# Tuning a minibinder against a putative restriction endonuclease

The target, a putative Bacteroidota restriction endonuclease or one domain of it: MAIQAIEITEIETPLEEAMSLNHSRLIYRLSILLSQYDERFDIMPELELELRAGRSKPDLSIFQNLSFNWKEDIIRYTEPPITAIEILSPTQAYDALTGKIWKIYFPSNVHSAWIVMPSIQTIQLFLPNQPVQNFTECVFIDPITDITIDLRALFK

The starting binder, 64 residues long: SREALDRAMAEQLRQVWRSKMQQAREQGNEEAIARYGNLDDSLDLAETIDYVRSFLRLLQAQQQ

Predicted starting complex, target first:
Amino acid sequence: MAIQAIEITEIETPLEEAMSLNHSRLIYRLSILLSQYDERFDIMPELELELRAGRSKPDLSIFQNLSFNWKEDIIRYTEPPITAIEILSPTQAYDALTGKIWKIYFPSNVHSAWIVMPSIQTIQLFLPNQPVQNFTECVFIDPITDITIDLRALFK
Amino acid sequence: SREALDRAMAEQLRQVWRSKMQQAREQGNEEAIARYGNLDDSLDLAETIDYVRSFLRLLQAQQQ
Repeated sequence: MAIQAIEITEIETPLEEAMSLNHSRLIYRLSILLSQYDERFDIMPELELELRAGRSKPDLSIFQNLSFNWKEDIIRYTEPPITAIEILSPTQAYDALTGKIWKIYFPSNVHSAWIVMPSIQTIQLFLPNQPVQNFTECVFIDPITDITIDLRALFK
Repeated sequence: SREALDRAMAEQLRQVWRSKMQQAREQGNEEAIARYGNLDDSLDLAETIDYVRSFLRLLQAQQQ
């Protein structure tokens, strides 16, 4: 009886939590393109964070100088990433993602944030105290890290 | 349902447009205001995508 109830619950993911096809694809595509920066940065998909201003789970985050002890793990990492990356899922409000950036990431000393918008094949770059910058059909650059991404290679 | 998902995605894009149009108005970007200052809420998803992409292309071209 308990097994059946657990099985039913595990199968029915609430819509707002469901990973879409394009969102899932872009986590992979971004990870591949960002892997060229492995010598300088640690690229961390789906890492749960407990930051000064709150908890969050960016779709990807970019750190520097992380150490991994495979015998001793950490749940809810407490240091801010340099960059937090959010991919806009069809079921999320855009203002929910910008809210995370203004209310959690920047108050917690994250230095840059990206919103990847699949339907318009665009990345928005957020920097503290600056207008939001859009990148579409071009080479994206984050000046905090000098990371570049060719958007034509990303949306494949 | 497909219609519900499309409506949600179109609303996301209207939020993006609203945010970037607010910035354009604060910056006095008269060309963007004249061409993209009114987004028709009755547009379907494909039309909304085209509208917002055209708007962002204009903004990007102005930054060159």

The binder's first helix lies along the target's Leu88 to Asp95 and reaches Met117, Ile120 and Pro131 to Asn134. Its third helix meets the target's Ile120, Asn134, Thr136 and Glu137. Throughout, residues numbered up to 64 are the binder's, and higher numbers are the target's. Every structure and outcome here is computed, not measured.

Each variant is built on and compared with the best design so far, called the working design.

## 1. p.Lys20Gln/p.Ile49Glu

Q: Is this variant predicted to bind more poorly than the starting design?

A: No, far better, and it becomes the working design. Lys20 hydrogen-bonds to the backbone of target Val132; Gln20 instead rests against Val132 and bonds to Asn134, a natural partner for an amide. Glu49 packs against target Ile120, which Ile49 only grazes. Gln60 and Gln63 gain contacts along the target's Gln133 to Phe135 strand, while Arg53 loses Ile120 and Glu137. Neither substitution can be credited alone.

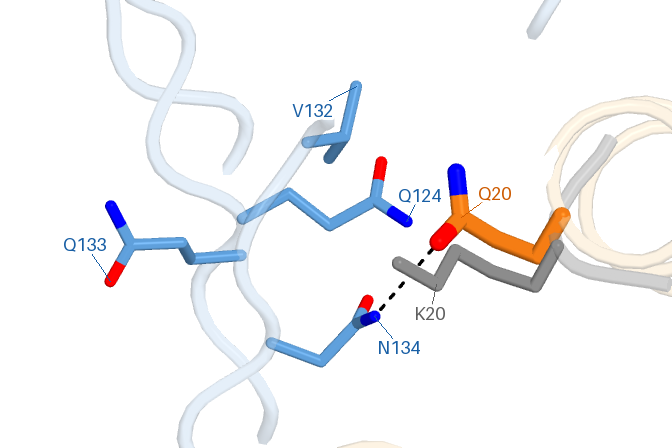
p.Lys20Gln, old side chain gray and new orange, with target Gln124, Val132, Gln133 and Asn134 in blue. Dashes in these pictures mark polar contacts in a single prediction; the text goes by what most predictions agree on, which may be fewer bonds.

## 2. p.Ser54Asp/p.Leu58Phe

Q: Is this variant expected to keep, gain or lose binding?

A: Likely to keep it, so the working design stands. Neither third-helix position holds a lasting target contact, before or after. Gln63 loses its bond to the backbone of target Asn134 without evident cost.

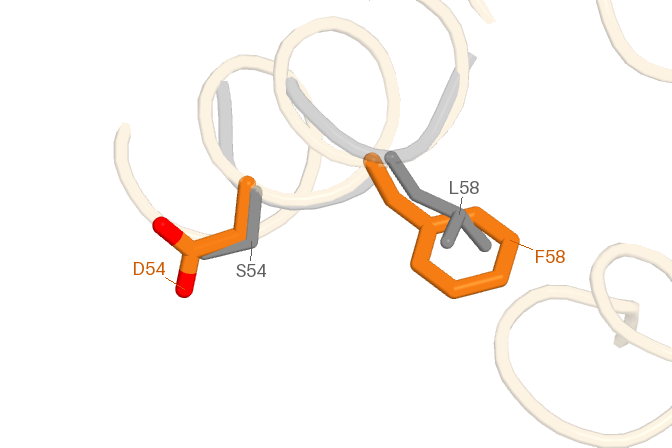
p.Ser54Asp/p.Leu58Phe, with no target residue near enough to draw.

## 3. p.Gln12Phe/p.Gln20Met

Q: Is this a stronger predicted binder than the working design?

A: No, far weaker. In the first helix, Gln12 hydrogen-bonds to the backbone of target Ser89, Pro90 and Gln92. Phenylalanine lies against Leu88, Ala93 and Tyr94 but cannot supply those bonds. Met20 keeps target Val132 and loses the bond to Asn134. Lost polar pairing at either position plausibly explains the drop.

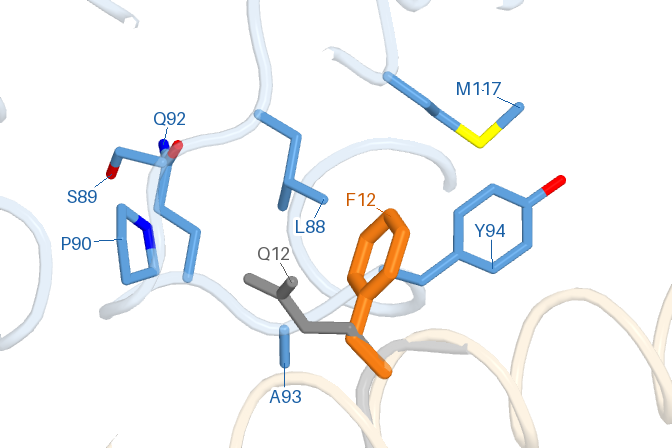
p.Gln12Phe beside target Leu88, Ser89, Pro90, Gln92 and Tyr94.

## 4. p.Leu5Met/p.Val52Ile

Q: Would ordering this variant give me a better binder?

A: No, a predicted equivalent, so it is not kept. Met5 covers target Pro90 as leucine does, and Ile52, like valine, only brushes target Ile120. Both swaps preserve hydrophobic character.

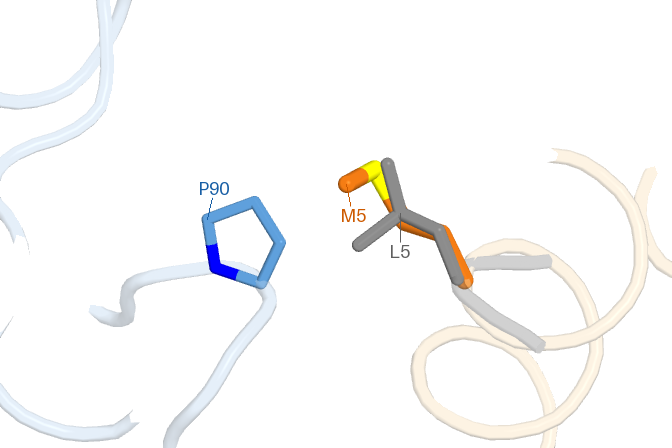
p.Leu5Met beside target Pro90.

## 5. p.Leu5Tyr/p.Gln23Met

Q: Is this variant a poorer binder than the working design?

A: Yes, it is predicted to be poorer. Tyr5 still meets target Pro90. Further along the first helix, Met23 touches target Val132 but loses glutamine's bond to that backbone and its contact with Pro131. Those losses may be responsible, though the bulkier tyrosine cannot be excluded.

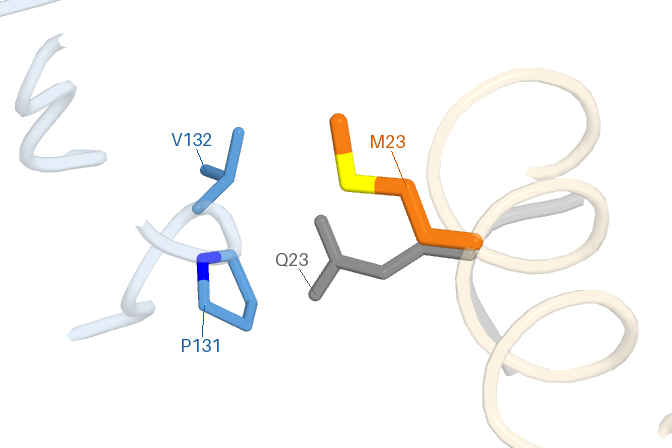
p.Gln23Met beside target Pro131 and Val132.

## 6. p.Val16Ala/p.Arg57Phe

Q: Should I expect this variant to keep, gain or lose binding?

A: Likely to keep it, and the working design stays. The smaller Ala16 still reaches target Tyr94 and Met117. Phe57 gives up arginine's salt bridge to target Glu137 and merely skims Thr136, which suggests that the bridge is dispensable.

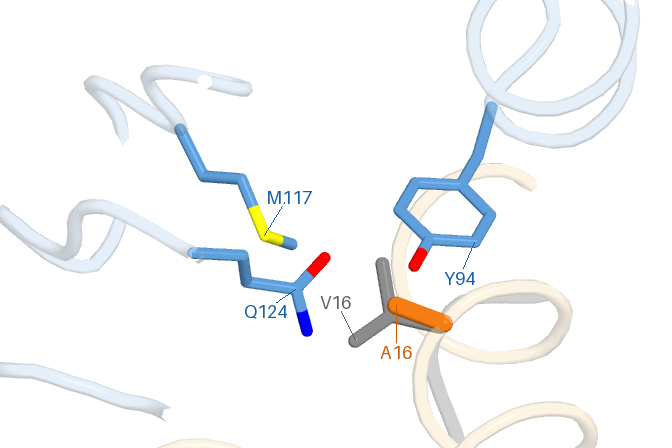
p.Val16Ala beside target Tyr94, Met117 and Gln124.

## 7. p.Val16Phe/p.Gln20Trp

Q: Is this variant modelled as a stronger binder?

A: No, much weaker. Both rings reach target Gln124, and Trp20 bonds to Tyr94 instead of Asn134. Meanwhile, Gln23 loses its hold on target Pro131 and Val132. The added bulk probably keeps this end of the first helix from seating.

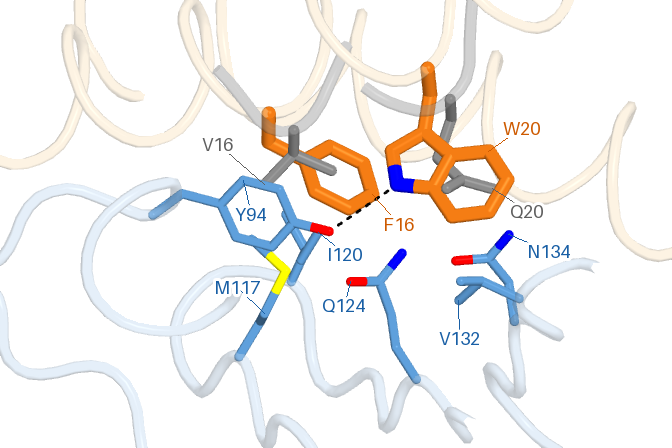
p.Val16Phe/p.Gln20Trp among target Tyr94, Met117, Gln124, Val132 and Asn134.

## 8. p.Ser19Ala/p.Glu49Gln

Q: Would ordering this pair improve on what I have?

A: No, predicted binding is about the same, and neither substitution is kept. Ala19 retains little of serine's contact with target Tyr94. Gln49 sits against target Ile120 as glutamate does, so the negative charge seems unnecessary.

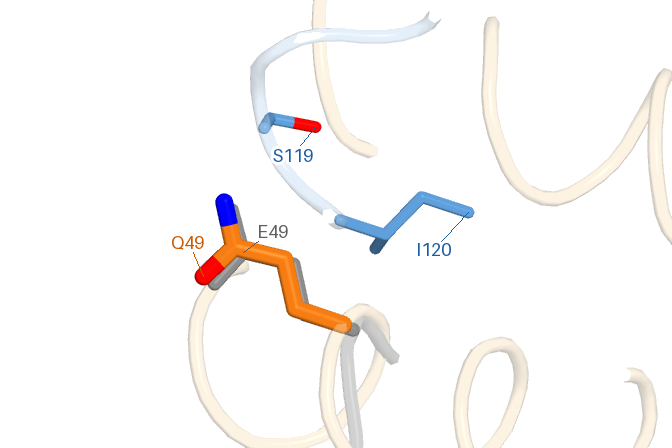
p.Glu49Gln beside target Ser119 and Ile120.

## 9. p.Gln27Pro/p.Gln63Met

Q: Is this variant a poorer predicted binder?

A: Yes, poorer. Gln63 lies against target Gln133 and bonds to the Asn134 backbone, whereas methionine hardly reaches that strand. Pro27 loses a faint contact with target Pro131 and, lacking a backbone NH, may disturb the first helix. Either could account for the decline.

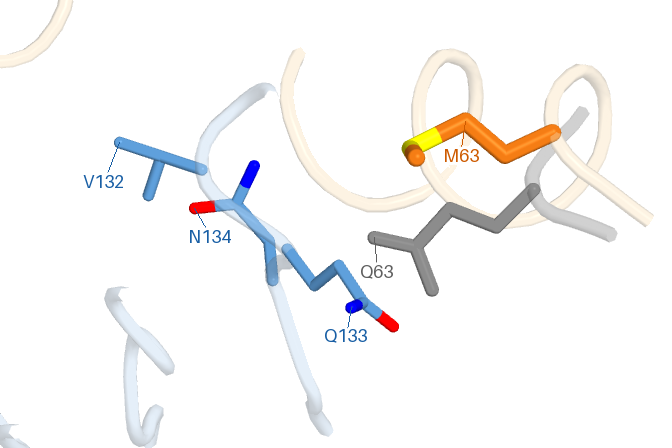
p.Gln63Met beside target Val132, Gln133 and Asn134.

## 10. p.Asp50Glu/p.Gln60Glu

Q: Could you tell me whether this variant is expected to keep, gain or lose binding?

A: Likely to gain, and both substitutions enter the working design. Glu60 retains glutamine's contacts with target Asn134, Phe135 and the Thr136 backbone. It adds hydrogen bonds to the Thr136 side chain and Glu137 backbone, as suits a carboxylate facing hydroxyl and NH donors. Arg53 also regains target Ile120. Position 50 has no lasting contact either way, so Glu60 is the likelier cause, though it is not tested alone.

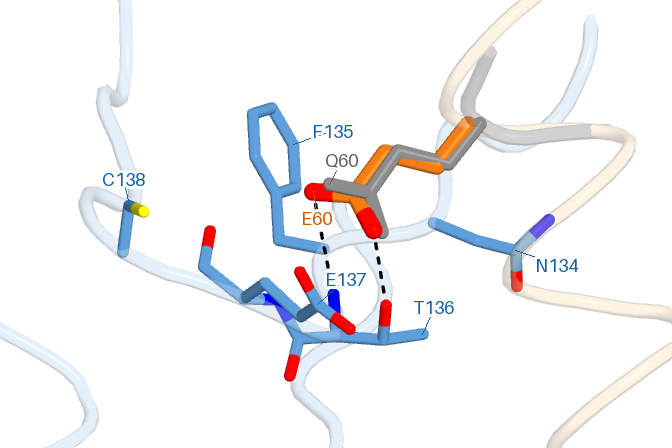
p.Gln60Glu beside target Asn134, Phe135, Thr136 and Glu137.

## 11. p.Val16Ile/p.Asp41Glu

Q: Is this variant a stronger binder than the new working design?

A: No, it is predicted to be weaker. Ile16 meets target Tyr94 and Met117 just as valine does, loop position 41 stays off the interface, and Arg53 gains a salt bridge to target Glu137. These contacts do not explain the loss.

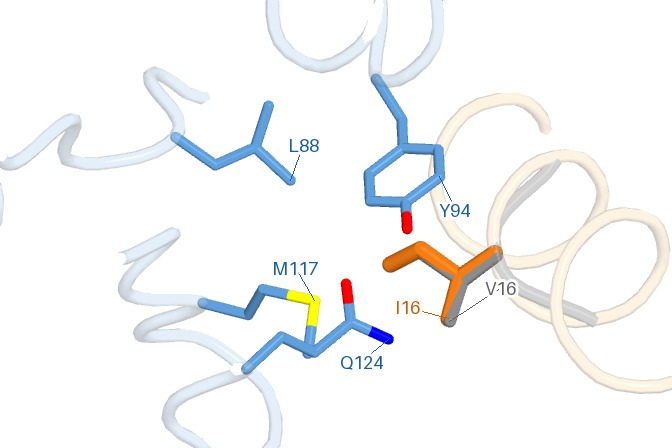
p.Val16Ile among target Leu88, Tyr94, Met117 and Gln124.

## 12. p.Val16Ile/p.Asp44Thr

Q: Would ordering this combination get me a better binder?

A: No, an equivalent one by prediction, so the working design stands. Ile16 again preserves valine's contacts, and loop position 44 engages the target with neither residue. The extra carbon at position 16 appears tolerable here.

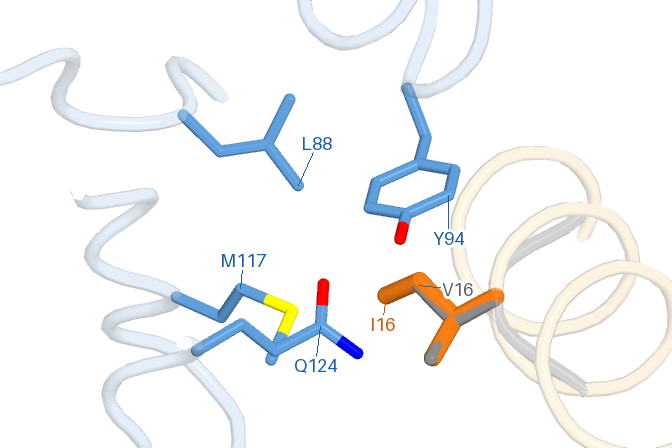
p.Val16Ile with target Leu88, Tyr94, Met117 and Gln124.

## 13. p.Ser1Asn/p.Tyr51Phe

Q: Is this variant predicted to be a poorer binder?

A: No, an equivalent one, and it is set aside. Neither the binder's first residue nor position 51 in the third helix settles against the target, with old or new side chains.

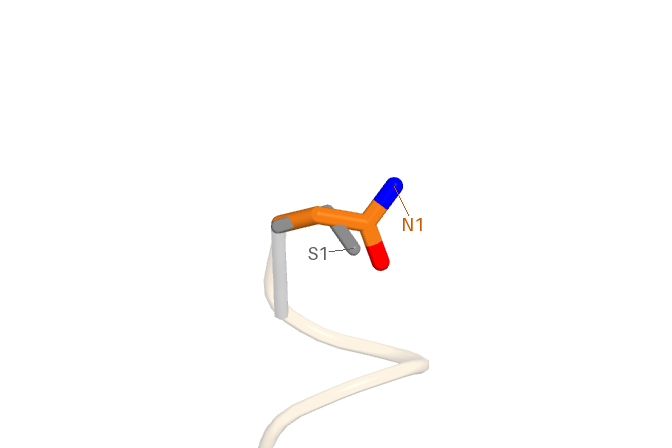
p.Ser1Asn, with no target residue within drawing range.

## 14. p.Val16Ile/p.Tyr36Phe

Q: Is binding expected to hold, rise or fall?

A: Likely to hold, leaving the working design unchanged. Ile16 keeps target Tyr94 and Met117, position 36 in the second helix stays off the interface, and Arg53 slips from target Ile120. With variant 12, this suggests that isoleucine alone does not explain variant 11.

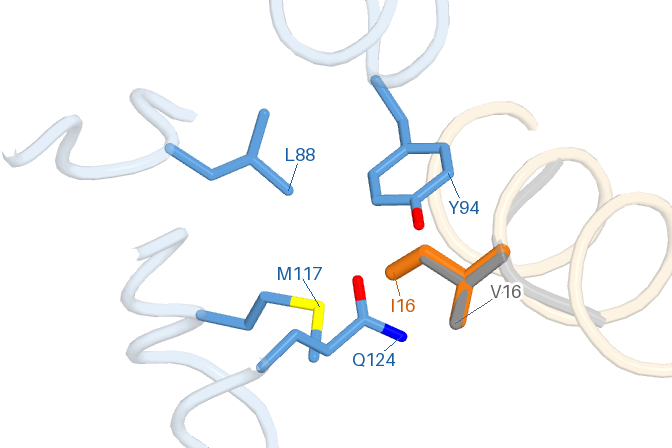
p.Val16Ile near target Leu88, Tyr94, Met117 and Gln124.

## 15. p.Ala8Gly/p.Leu56Phe

Q: Is this variant computed to bind more strongly?

A: No, more weakly. Phe56 adds target Ile120 and Thr122 to leucine's contact with Asn134, but Gln63 lets go of target Gln133 and Asn134. Gly8 loses a light touch on target Pro90. The ring may displace the third helix, or flexible glycine may loosen the first.

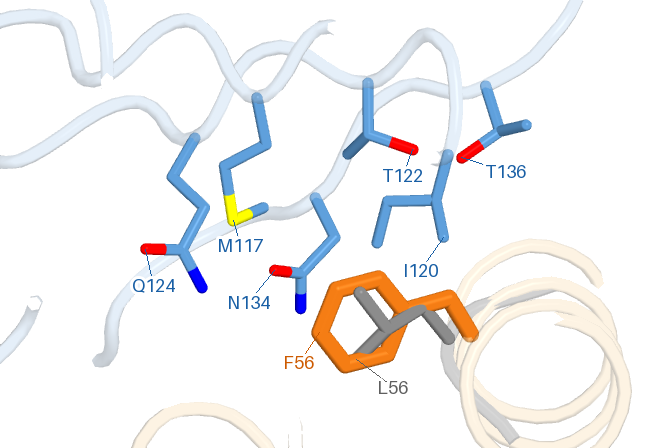
p.Leu56Phe beside target Ile120, Thr122 and Asn134.

## 16. p.Glu49Asp/p.Gln63Ile

Q: Would I get a better binder by ordering this variant?

A: No, the prediction is far worse. The shorter Asp49 scarcely reaches target Ser119 and Ile120. Branched, nonpolar Ile63 loses the bond to the target's Asn134 backbone and most contact with Gln133. Both positions may need reach, but their effects cannot be separated.

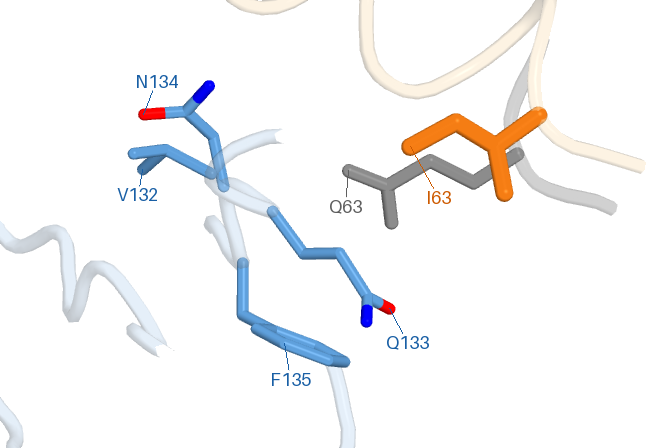
p.Gln63Ile beside target Val132 to Phe135.

## 17. p.Gln12Asn/p.Leu56Tyr

Q: Is this a stronger predicted binder than the working design?

A: No, far weaker. The shorter Asn12 keeps backbone bonds to target Ser89 and Gln92 but trades Pro90 for Tyr94. Tyr56 adds target Met117, Ile120 and Thr122 and bonds to Gln124. However, Leu13 and Glu49 lose target Ile120, and Glu60 loses Asn134. The new contacts may come at the expense of the overall fit.

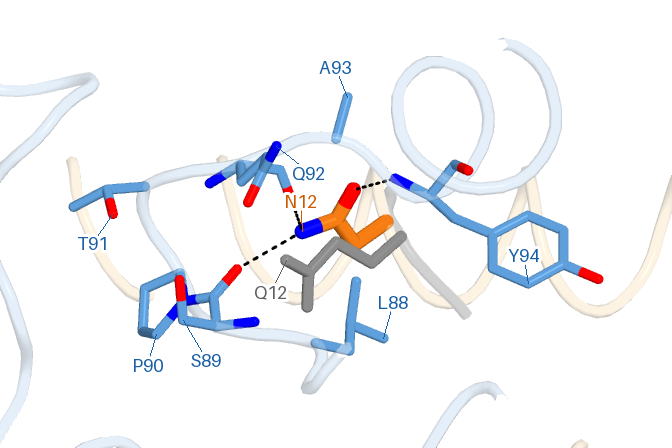
p.Gln12Asn beside target Leu88 to Tyr94.

## The resulting design

The best design is variant 10, carrying p.Lys20Gln/p.Ile49Glu/p.Asp50Glu/p.Gln60Glu. It is predicted to bind far better than the start, with a confidently modelled interface.

Its sequence: SREALDRAMAEQLRQVWRSQMQQAREQGNEEAIARYGNLDDSLDLAETEEYVRSFLRLLEAQQQ

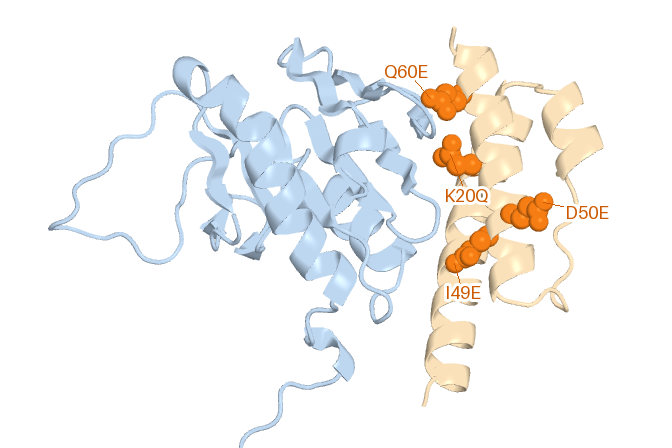
The final complex, target pale blue and binder pale orange, with substituted side chains as orange spheres.

## What the target wants

The predictions favor polar side chains that reach the target's exposed backbone and polar groups. On the binder's first helix, that means Gln12 for the target's Ser89 to Gln92 loop, Gln20 for Asn134 and Gln23 for Val132. On the third, it means Glu60 for target Thr136 and Glu137, and Gln63 for Gln133 and Asn134.

Around these, they favor modest hydrophobic residues: Leu5 and Met9 on target Pro90, Leu13 on Ile120, Val16 on Tyr94 and Met117, and Leu56 on Asn134. Binder position 49 accepts glutamate or glutamine against target Ile120.

Because substitutions come in pairs, each warning is an inference. The predictions disfavor aromatic rings at binder positions 12, 16, 20 and 56, shorter side chains at 12 and 49, nonpolar replacements for the bonding glutamines, and proline or glycine in the first helix.